# Substitutions in a minibinder for a DUF123 domain-containing protein

The target is a DUF123 domain-containing protein from Desulfurococcus, or possibly one domain of it.

Target sequence: MRPVERSQRCSLIGLGEYVKSCYVLALEIPEGMVVEAVAGGRRLRLGPAVYFYIGSARGPCGVPCRVARHLAAVKAVRWHVDALTTNPVVVKHGFFMVRDTGGDCEAAVSRLLRGVLEPVKGFGCSDKPGDVSHLYACSGGVSECLPLVYSLLEDGGFNPIWVQAWMPWDA

Starting binder sequence: MEFYKLIDGNYLEEITDEEYLSKVKKDVIAIFKINLENGEVAVLLVTKDDVVLFGSGKEEDIIKKLKKL

The two are predicted to dock like this:
């Protein structure tokens, strides 16, 4: 990891570049399970895979607050991805934060993923049809899919940080 | 114990206001962990409206500090 990692203050100075930016949420539908979702007015059936959802959050609290909402089990459905994150079958592994590059990071990240992963066409990008999708499936399992997406983001110059929900009291 | 509020852009501001820290501790809705290259972890405390960097260190030490909150 880059400057964010080097010392308590110095390694974390760069973290601010990640807070108001894009993120990639990693969700898994386990083998033997199917999840139905409504996206763009149609019903989708999503089979077993690790799914990567692309989003952005540039409000006052940024990505960590947006993802905390995505991880909540009970919430009003607002985004297409809410149909996945409120389903108890779906495993919520964590998310990548990407360094803010000042451009349209959702489009750029979508381009990186669609060359390698299977798009769920039209999901989460009705206002950005050129992106093909903001939800991408990886069939290799978590131990293969996370490093793959990390490498794609790193090769794209996004300097990703993998972040996961943590329950320190249960350790 | 060191707490840093994330300010717009690239700045971290050290939080020394104990009343504010007490409010953050009561209002936490998620705790996030980042594994660092040196084997330590950095921890984010997230409320509805704020992200606070709790600090970094060895995971076992961070757990002890969090349990005292």
């Amino acid at each position: 990891m880059r400057p964010v990692e080097r010392s308590q203050r110095c390694s974390l100075i760069g973290l601010g570049e990640y807070v108001k930016s894009c993120y990639v949420l990693a969700l898994e539908i386990p083998e033997g399970m199917v999840v139905e979702a409504v996206a763009g007015g149609r019903r989708l059936r999503l089979g077993p895979a690790v799914y990567f959802y692309i989003g952005s959050a540039r409000g006052p609290c940024g990505v960590p607050c947006r993802v905390a909402r995505h991880l909540a089990a009970v919430k009003a459905v607002r985004w297409h991805v809410d149909a996945l994150t409120t389903n108890p079958v779906v495993v919520k592994h964590g998310f990548f934060m990407v360094r803010d590059t000042g451009g349209d990071c959702e489009a750029a990240v979508s381009r990186l993923l669609r060359g390698v992963l299977e798009p769920v066409k039209g999901f989460g990008c009705s206002d950005k049809p050129g992106d093909v999708s903001h939800l991408y499936a990886c069939s290799g399992g978590v131990s293969e899919c996370l490093p793959l997406v990390y490498s794609l983001l790193e090769d794209g110059g996004f300097n990703p940080i993998w972040v996961q929900a943590w329950m320190p009291w249960d350790a | 114990m060191e707490f840093y509020k994330l300010i717009d852009g690239n700045y971290l501001e050290e939080i020394t206001d104990e009343e504010y820290l007490s409010k953050v501790k009561k209002d936490v809705i998620a705790i996030f962990k980042i594994n660092l290259e040196n084997g330590e972890v950095a921890v984010l405390l997230v409320t509805k409206d704020d992200v606070v960097l709790f600090g970094s260190g060895k995971e076992e030490d961070i757990i002890k500090k969090l349990k005292k909150l």

All structures and binding outcomes here are computed predictions, not laboratory measurements.

## The binder's third strand and the surrounding sheet

Is binding impaired by p.Phe32Gln with p.Val51Ile? No, it is predicted to be preserved, and the starting binder remains the parent sequence, the one on which new designs are built. Phe32, on the binder's third strand, lies against target Pro64, Val67, Ala68, Leu71, Phe95, Val163 and Ala165. Glutamine retains Pro64, Phe95 and Val163 and hydrogen-bonds to the Pro64 backbone. On the fifth strand, Ile51 adds target Cys65 to valine's Cys61 and Pro64, while binder Gly9 gains a backbone hydrogen bond with target Gly16. These gains may offset the missing ring.

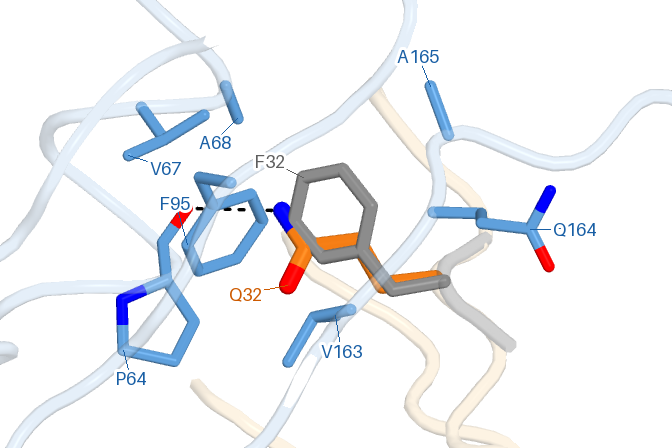
The p.Phe32Gln site, with the old side chain gray, the new one orange and target residues including Pro64, Phe95 and Val163 blue. These views use one predicted model apiece and draw its polar contacts as dashes; the discussion ignores those that don't recur across predictions.

How would affinity compare if the parent sequence carried p.Asn10Lys and p.Leu53Tyr? It is predicted to be comparable, and neither is adopted. On the second strand, Asn10 and its replacement only graze target Ile13 and Gly16. On the fifth, Tyr53 meets target Leu12 as leucine does, so the packing changes little.

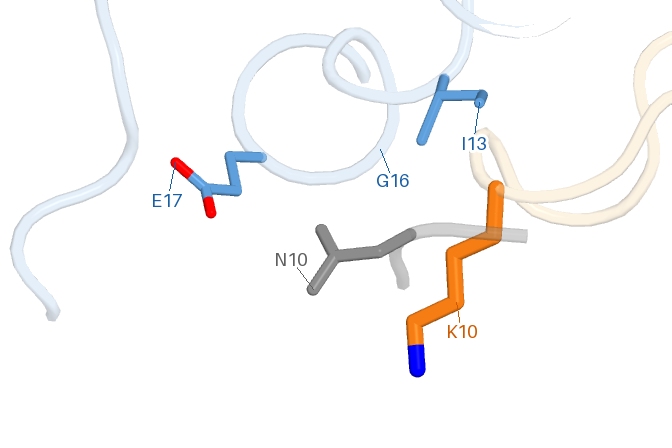
The p.Asn10Lys site with target Ile13, Gly16 and Glu17.

Does p.Asn35Thr do anything to binding at all? Yes, it strengthens predicted binding and enters the parent sequence. This third-strand position gives up a hydrogen bond to target Gln164 for a faint contact, while binder Leu6 gains target Leu15. The contacts do not clearly explain the improvement, though threonine's preference for strands may contribute.

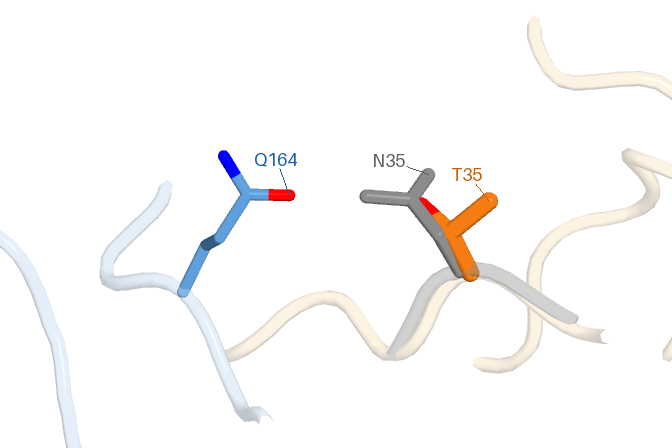
The p.Asn35Thr site beside target Gln164.

## Side chains facing the target's helices and tryptophans

Should p.Lys25Arg with p.Val46Leu be kept or cut, or does it not matter? Cut, as predicted binding is far worse. Val46, on the binder's fourth strand, touches target Pro64 and Cys65, whereas leucine keeps only Pro64, and binder Ile29 and Ala30 lose target Ala68. In the first helix, Arg25 reaches target Trp169, where lysine has no stable contact. The larger leucine may wedge the sheet away from the target helix, but its effect is not isolated.

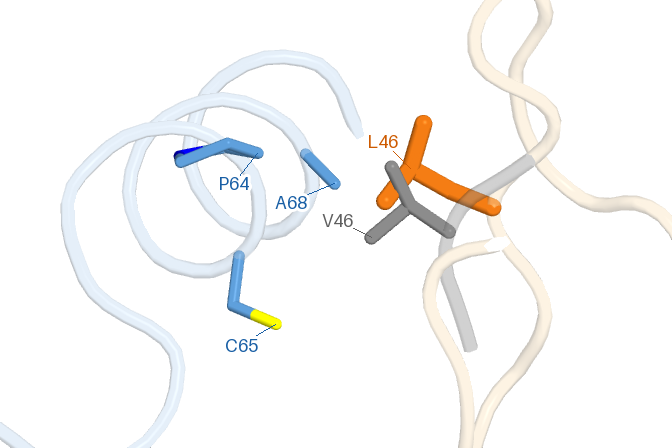
The p.Val46Leu site with target Pro64, Cys65 and Ala68.

Does p.Phe32Ile with p.Lys67Arg sacrifice binding strength? Yes, predicted strength falls sharply, and both are dropped. In the parent sequence, Phe32 covers a broad hydrophobic patch, while second-helix Lys67 only brushes target Pro168 and Trp169. That makes position 32 the likelier cause, although the new design cannot be placed reliably enough to read its contacts.

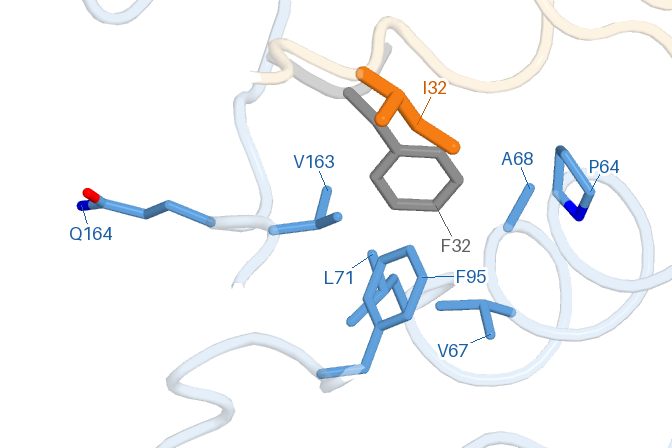
The p.Phe32Ile site among target residues including Val67, Leu71 and Phe95.

Do p.Ile31Met, p.Ala42Asp and p.Val46Lys together improve or worsen binding? They greatly worsen it in the prediction and are discarded. On the third strand, Met31 keeps isoleucine's contacts with target Trp166, Pro168 and Trp169. On the fourth, Asp42 stays against target Leu12 and adds a hydrogen bond to Ser11, while Lys46 trades target Pro64 for Ala68. The binder shifts, perhaps because charges now occupy sites suited to small nonpolar side chains.

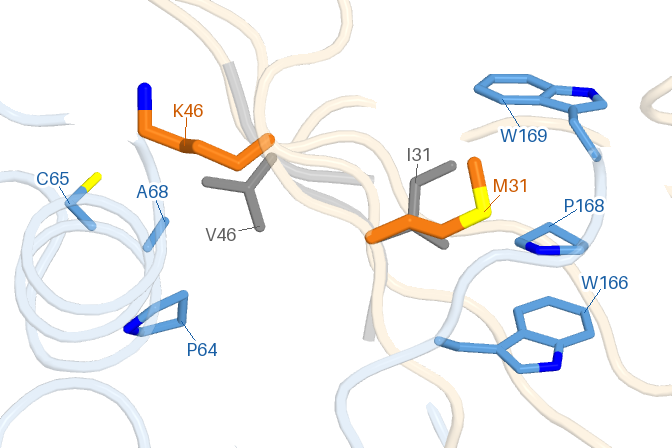
The p.Ile31Met and p.Val46Lys sites with target residues including Cys65, Ala68 and Trp166.

Is binding impaired by p.Leu12Pro, p.Phe32Pro and p.Glu59Tyr? Yes, predicted binding is severely impaired, so the parent sequence stands. Second-strand Pro12 loses target Leu12, Pro32 retains only target Phe95, and the binder moves. Second-helix Tyr59 touches target Trp166 as glutamate does. Proline lacks a backbone amide hydrogen and fits strands poorly, so sheet distortion is a plausible cause.

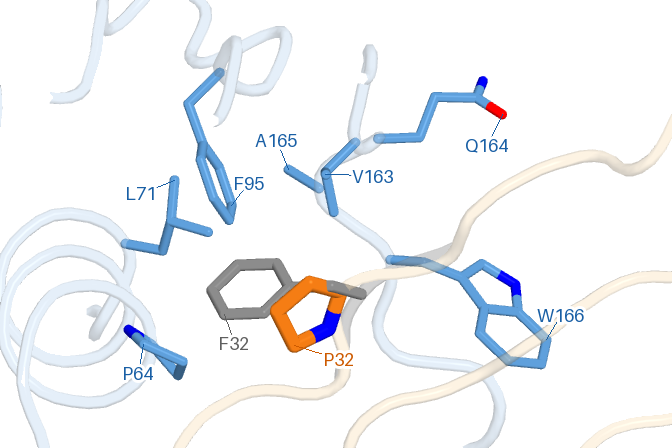
The p.Phe32Pro site with target residues including Phe95, Val163 and Trp166.

Suppose a design differs from the parent sequence only by p.Ile7Ser and p.Gly55Glu: how does its affinity compare? Modelled affinity is roughly unchanged, and neither is retained. First-strand position 7 skims target Gly16 with either side chain, and fifth-strand position 55 loses only a marginal contact with target Leu12. Both appear peripheral.

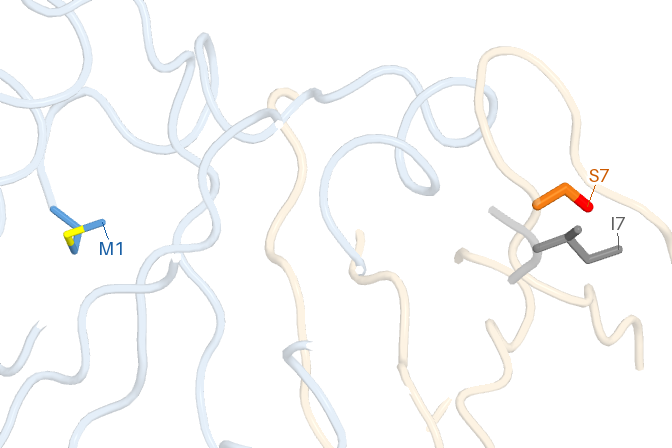
The p.Ile7Ser site, shown with target Met1.

Does p.Tyr4Ala with p.Phe32Ile have any effect? Yes, predicted binding is much weaker, and the pair is rejected. First-strand Tyr4 has no lasting target contact to lose, though it could support the fold. Once again, a design with Ile32 yields no dependable binding geometry. Since glutamine is tolerated there, the trouble may be isoleucine's shorter reach and its branch next to the backbone.

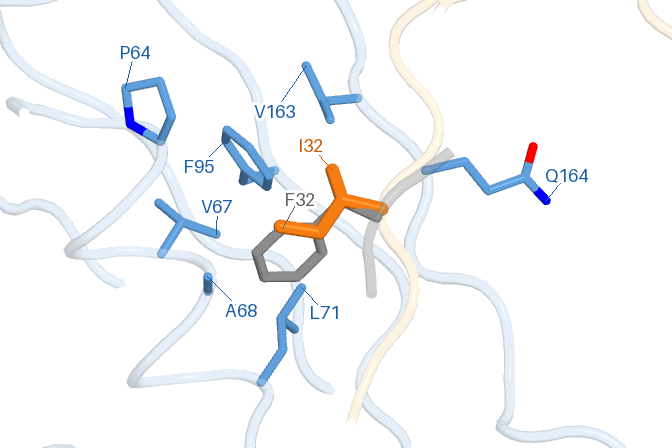
The p.Phe32Ile site with target residues including Pro64, Ala68 and Val163.

What is the call on p.Val46Glu, p.Ile62Leu and p.Leu66Phe: keep, cut or indifferent? Cut, because computed binding worsens greatly. In the second helix, Leu62 still meets target Trp166, and Phe66 still meets Trp166, Pro168 and Trp169. Binder Glu46, however, loses target Pro64, the binder repositions, and its Ile29 leaves target Ala68. Suspicion again falls on replacing Val46 with something larger.

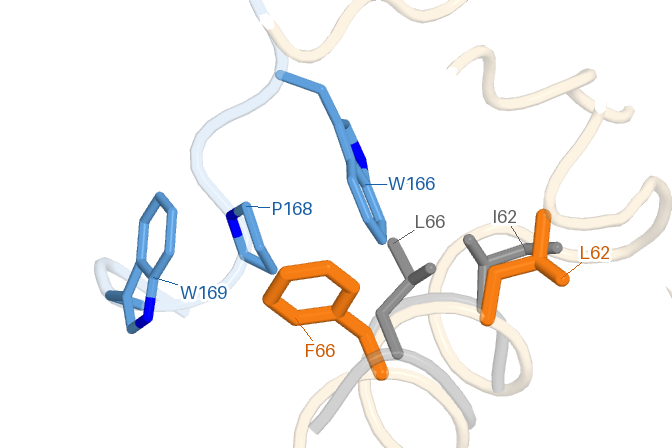
The p.Leu66Phe and p.Ile62Leu sites with target Trp166, Pro168 and Trp169.

## Beside target Gln164 and Trp166

Does p.Lys33Phe with p.Glu59Val cost binding strength? Yes, predicted strength drops, and neither is kept. Like lysine, third-strand Phe33 makes a backbone hydrogen bond with target Gln164 and rests against Trp166. But Val59 loses glutamate's contact with that tryptophan, binder Val43 loses it too, and binder Ile34 leaves target Ile161.

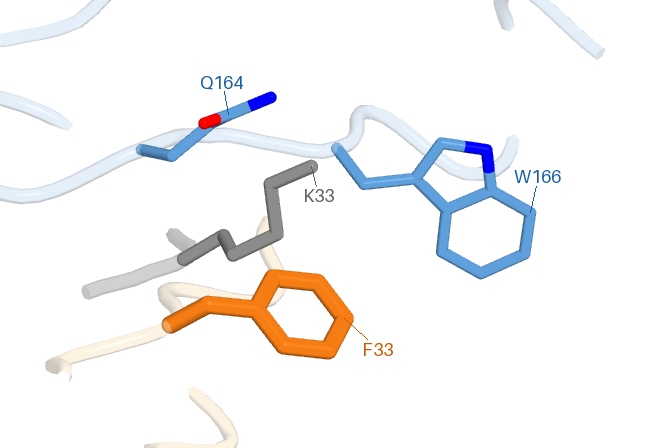
The p.Lys33Phe site with target Gln164 and Trp166.

Does p.Lys33Leu alone improve or worsen binding? It worsens predicted binding, so Lys33 stays. The contacts with target Gln164 and Trp166 persist, yet binder Val43 again loses Trp166, and binder Ile31 loses target Pro168. Lysine's slender, flexible chain and positive charge may suit the neighbouring tryptophan ring better than leucine or phenylalanine does.

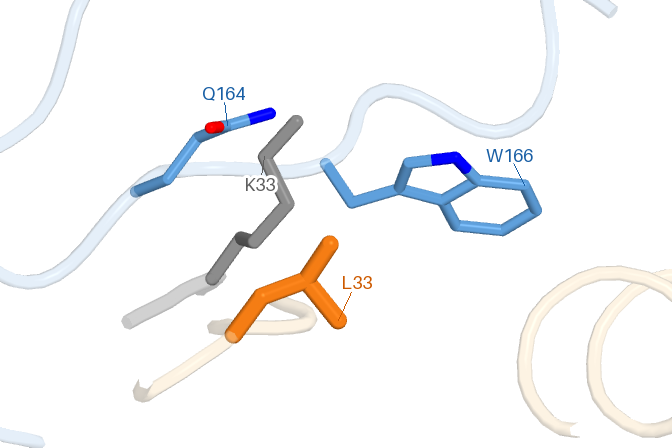
The p.Lys33Leu site with target Gln164 and Trp166.

## The binder's N-terminal hairpin and position 31

Is binding impaired by p.Asn10Lys on its own? No, it is expected to be preserved, and the parent sequence is unchanged. Here binder Asn10 hydrogen-bonds to target Glu17, whereas lysine merely grazes Gly16. That bond seems dispensable, perhaps because water can replace it.

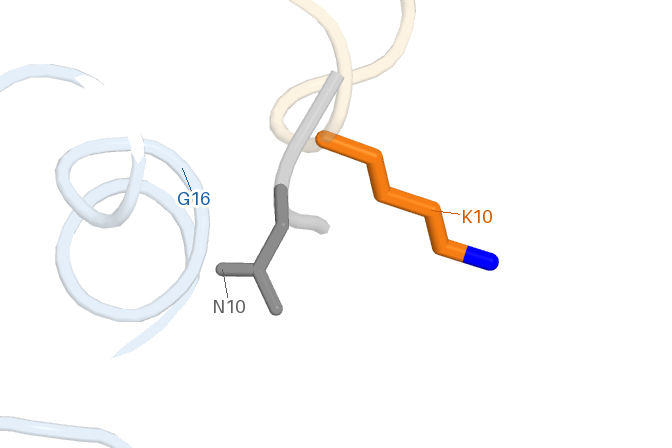
The p.Asn10Lys site near target Gly16, with the old binder overlaid on the new pose.

Imagine the parent sequence with p.Asp8Asn and p.Ile31Asp: how would affinity compare? Predicted affinity is higher, and both are carried forward. Loop residue 8 exchanges a salt bridge with target Lys20 for a hydrogen bond involving the backbone, and binder Gly9 gains a backbone bond with target Pro60. Asp31 keeps the backbone bond with target Trp166 and leans on that residue instead of Pro168 and Trp169, while binder Glu59 gains a hydrogen bond to Trp166. The new bonds may outweigh the lost packing, but neither substitution can be credited alone.

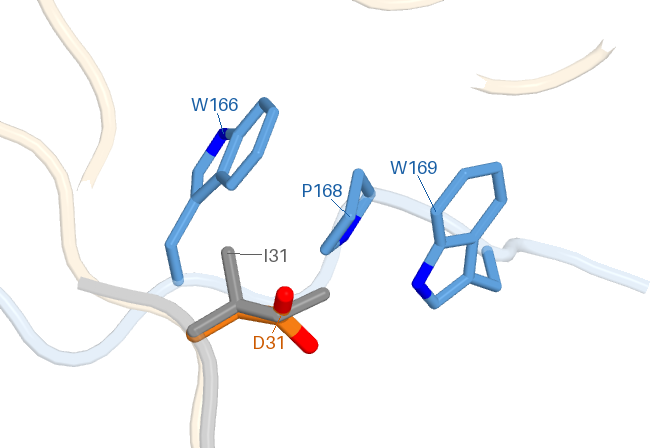
The p.Ile31Asp site with target Trp166, Pro168 and Trp169.

Does p.Asp31Ile with p.Leu66Val change binding at all? Yes, it weakens modelled binding and is set aside. Ile31 regains target Trp169, while position 66 trades Trp169 for Pro168. The binder loop's hydrogen bonds to target Lys20 and Pro60 disappear although Asn8 remains, suggesting that changes here affect how the distant loop sits.

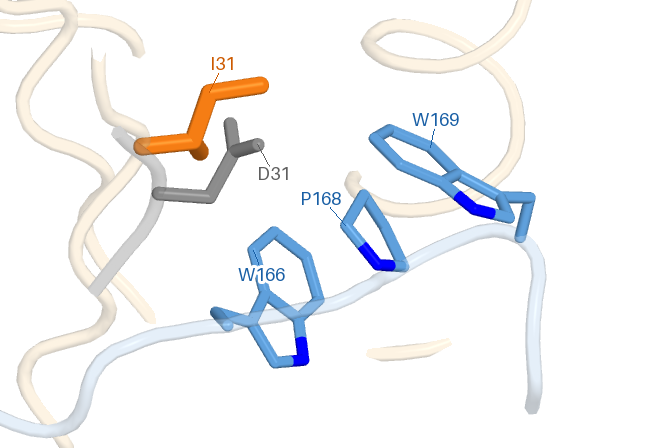
The p.Asp31Ile site with target Trp166, Pro168 and Trp169.

Are p.Leu12Phe, p.Ile29Leu and p.Ile62Val a keep, a cut or a matter of indifference? A keep: predicted binding improves, and all three join the parent sequence. Binder Leu12 only brushes target Leu12, Ile13 and Leu15, whereas Phe12 settles against Leu15 and Gly16. Third-strand Leu29 loosens the contact with target Ala68, and position 62 stays at the fringe of target Trp166. The ring is the likeliest contributor, since a glycine leaves room on a helix surface for a large, flat side chain.

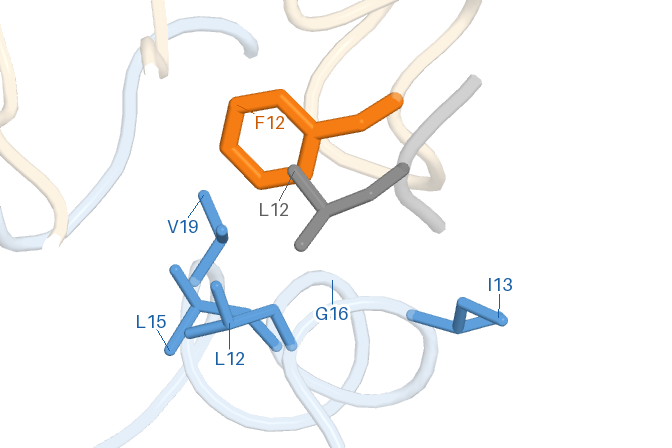
The binder's p.Leu12Phe site with target residues including Leu15, Gly16 and Val19.

Do p.Phe12Leu, p.Lys25Met and p.Asp31Ile sacrifice binding strength? Yes, predicted strength declines, and none is adopted. Binder Leu12 touches target Ile13 in place of Leu15 and Gly16, and binder Gly9 loses its bond to target Pro60. Met25 and Ile31 both gain target Trp169, while binder Leu66 loses it. Added hydrophobic contact around that tryptophan apparently does not compensate.

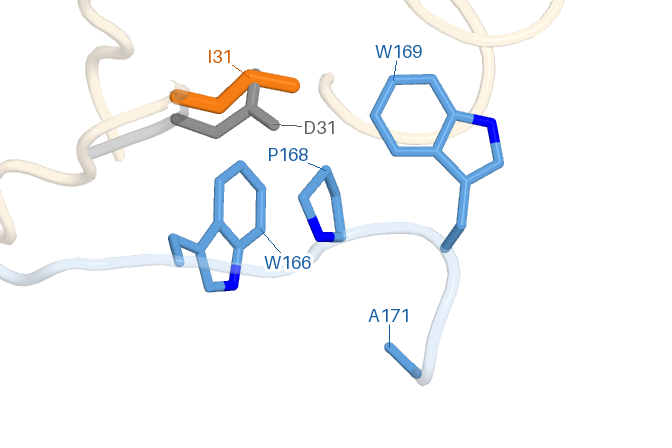
The p.Asp31Ile site with target Trp166, Pro168, Trp169 and Ala171.

## The whole interface

The best design carries p.Asp8Asn, p.Leu12Phe, p.Ile29Leu, p.Ile31Asp, p.Asn35Thr and p.Ile62Val. It is predicted to bind far better than the starting binder, with a confidently modelled interface.

Final binder sequence: MEFYKLINGNYFEEITDEEYLSKVKKDVLADFKITLENGEVAVLLVTKDDVVLFGSGKEEDVIKKLKKL

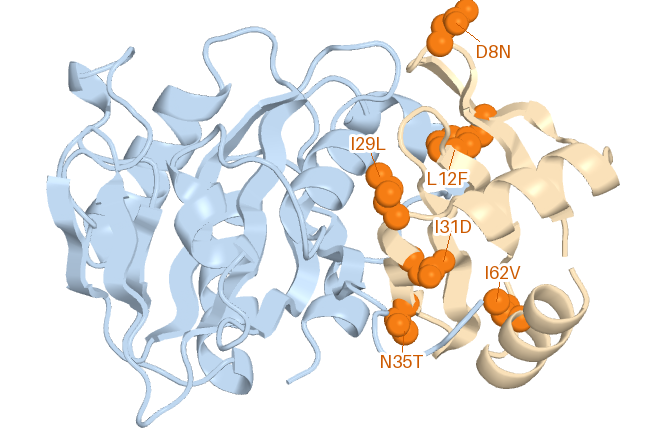
The final complex, with the target pale blue, the binder pale orange and side chains that differ from the start as orange spheres.

What does this target want from a binder? The predictions favor a strand whose positions 31 and 33 pair with the backbone of target Trp166 and Gln164. Along it, Phe32 covers the hydrophobic patch around target Leu71, Phe95 and Val163, and Ile34 meets target Leu15, Ile161 and Val163. Binder Lys33, Val43, Glu59, Ile63 and Leu66 surround target Trp166, and a compact, nonpolar Val46 fits against target Pro64, Cys65 and Ala68.

The predictions also favor threonine at binder position 35, the only gain traced to a single substitution. An aromatic ring at 12, asparagine at 8 and aspartate at 31 are favored in combination with other changes.

They disfavor replacing Lys33 with leucine or phenylalanine. On the evidence of combined substitutions, they also disfavor isoleucine at 32, proline in the contacting strands, and larger or charged side chains at 46.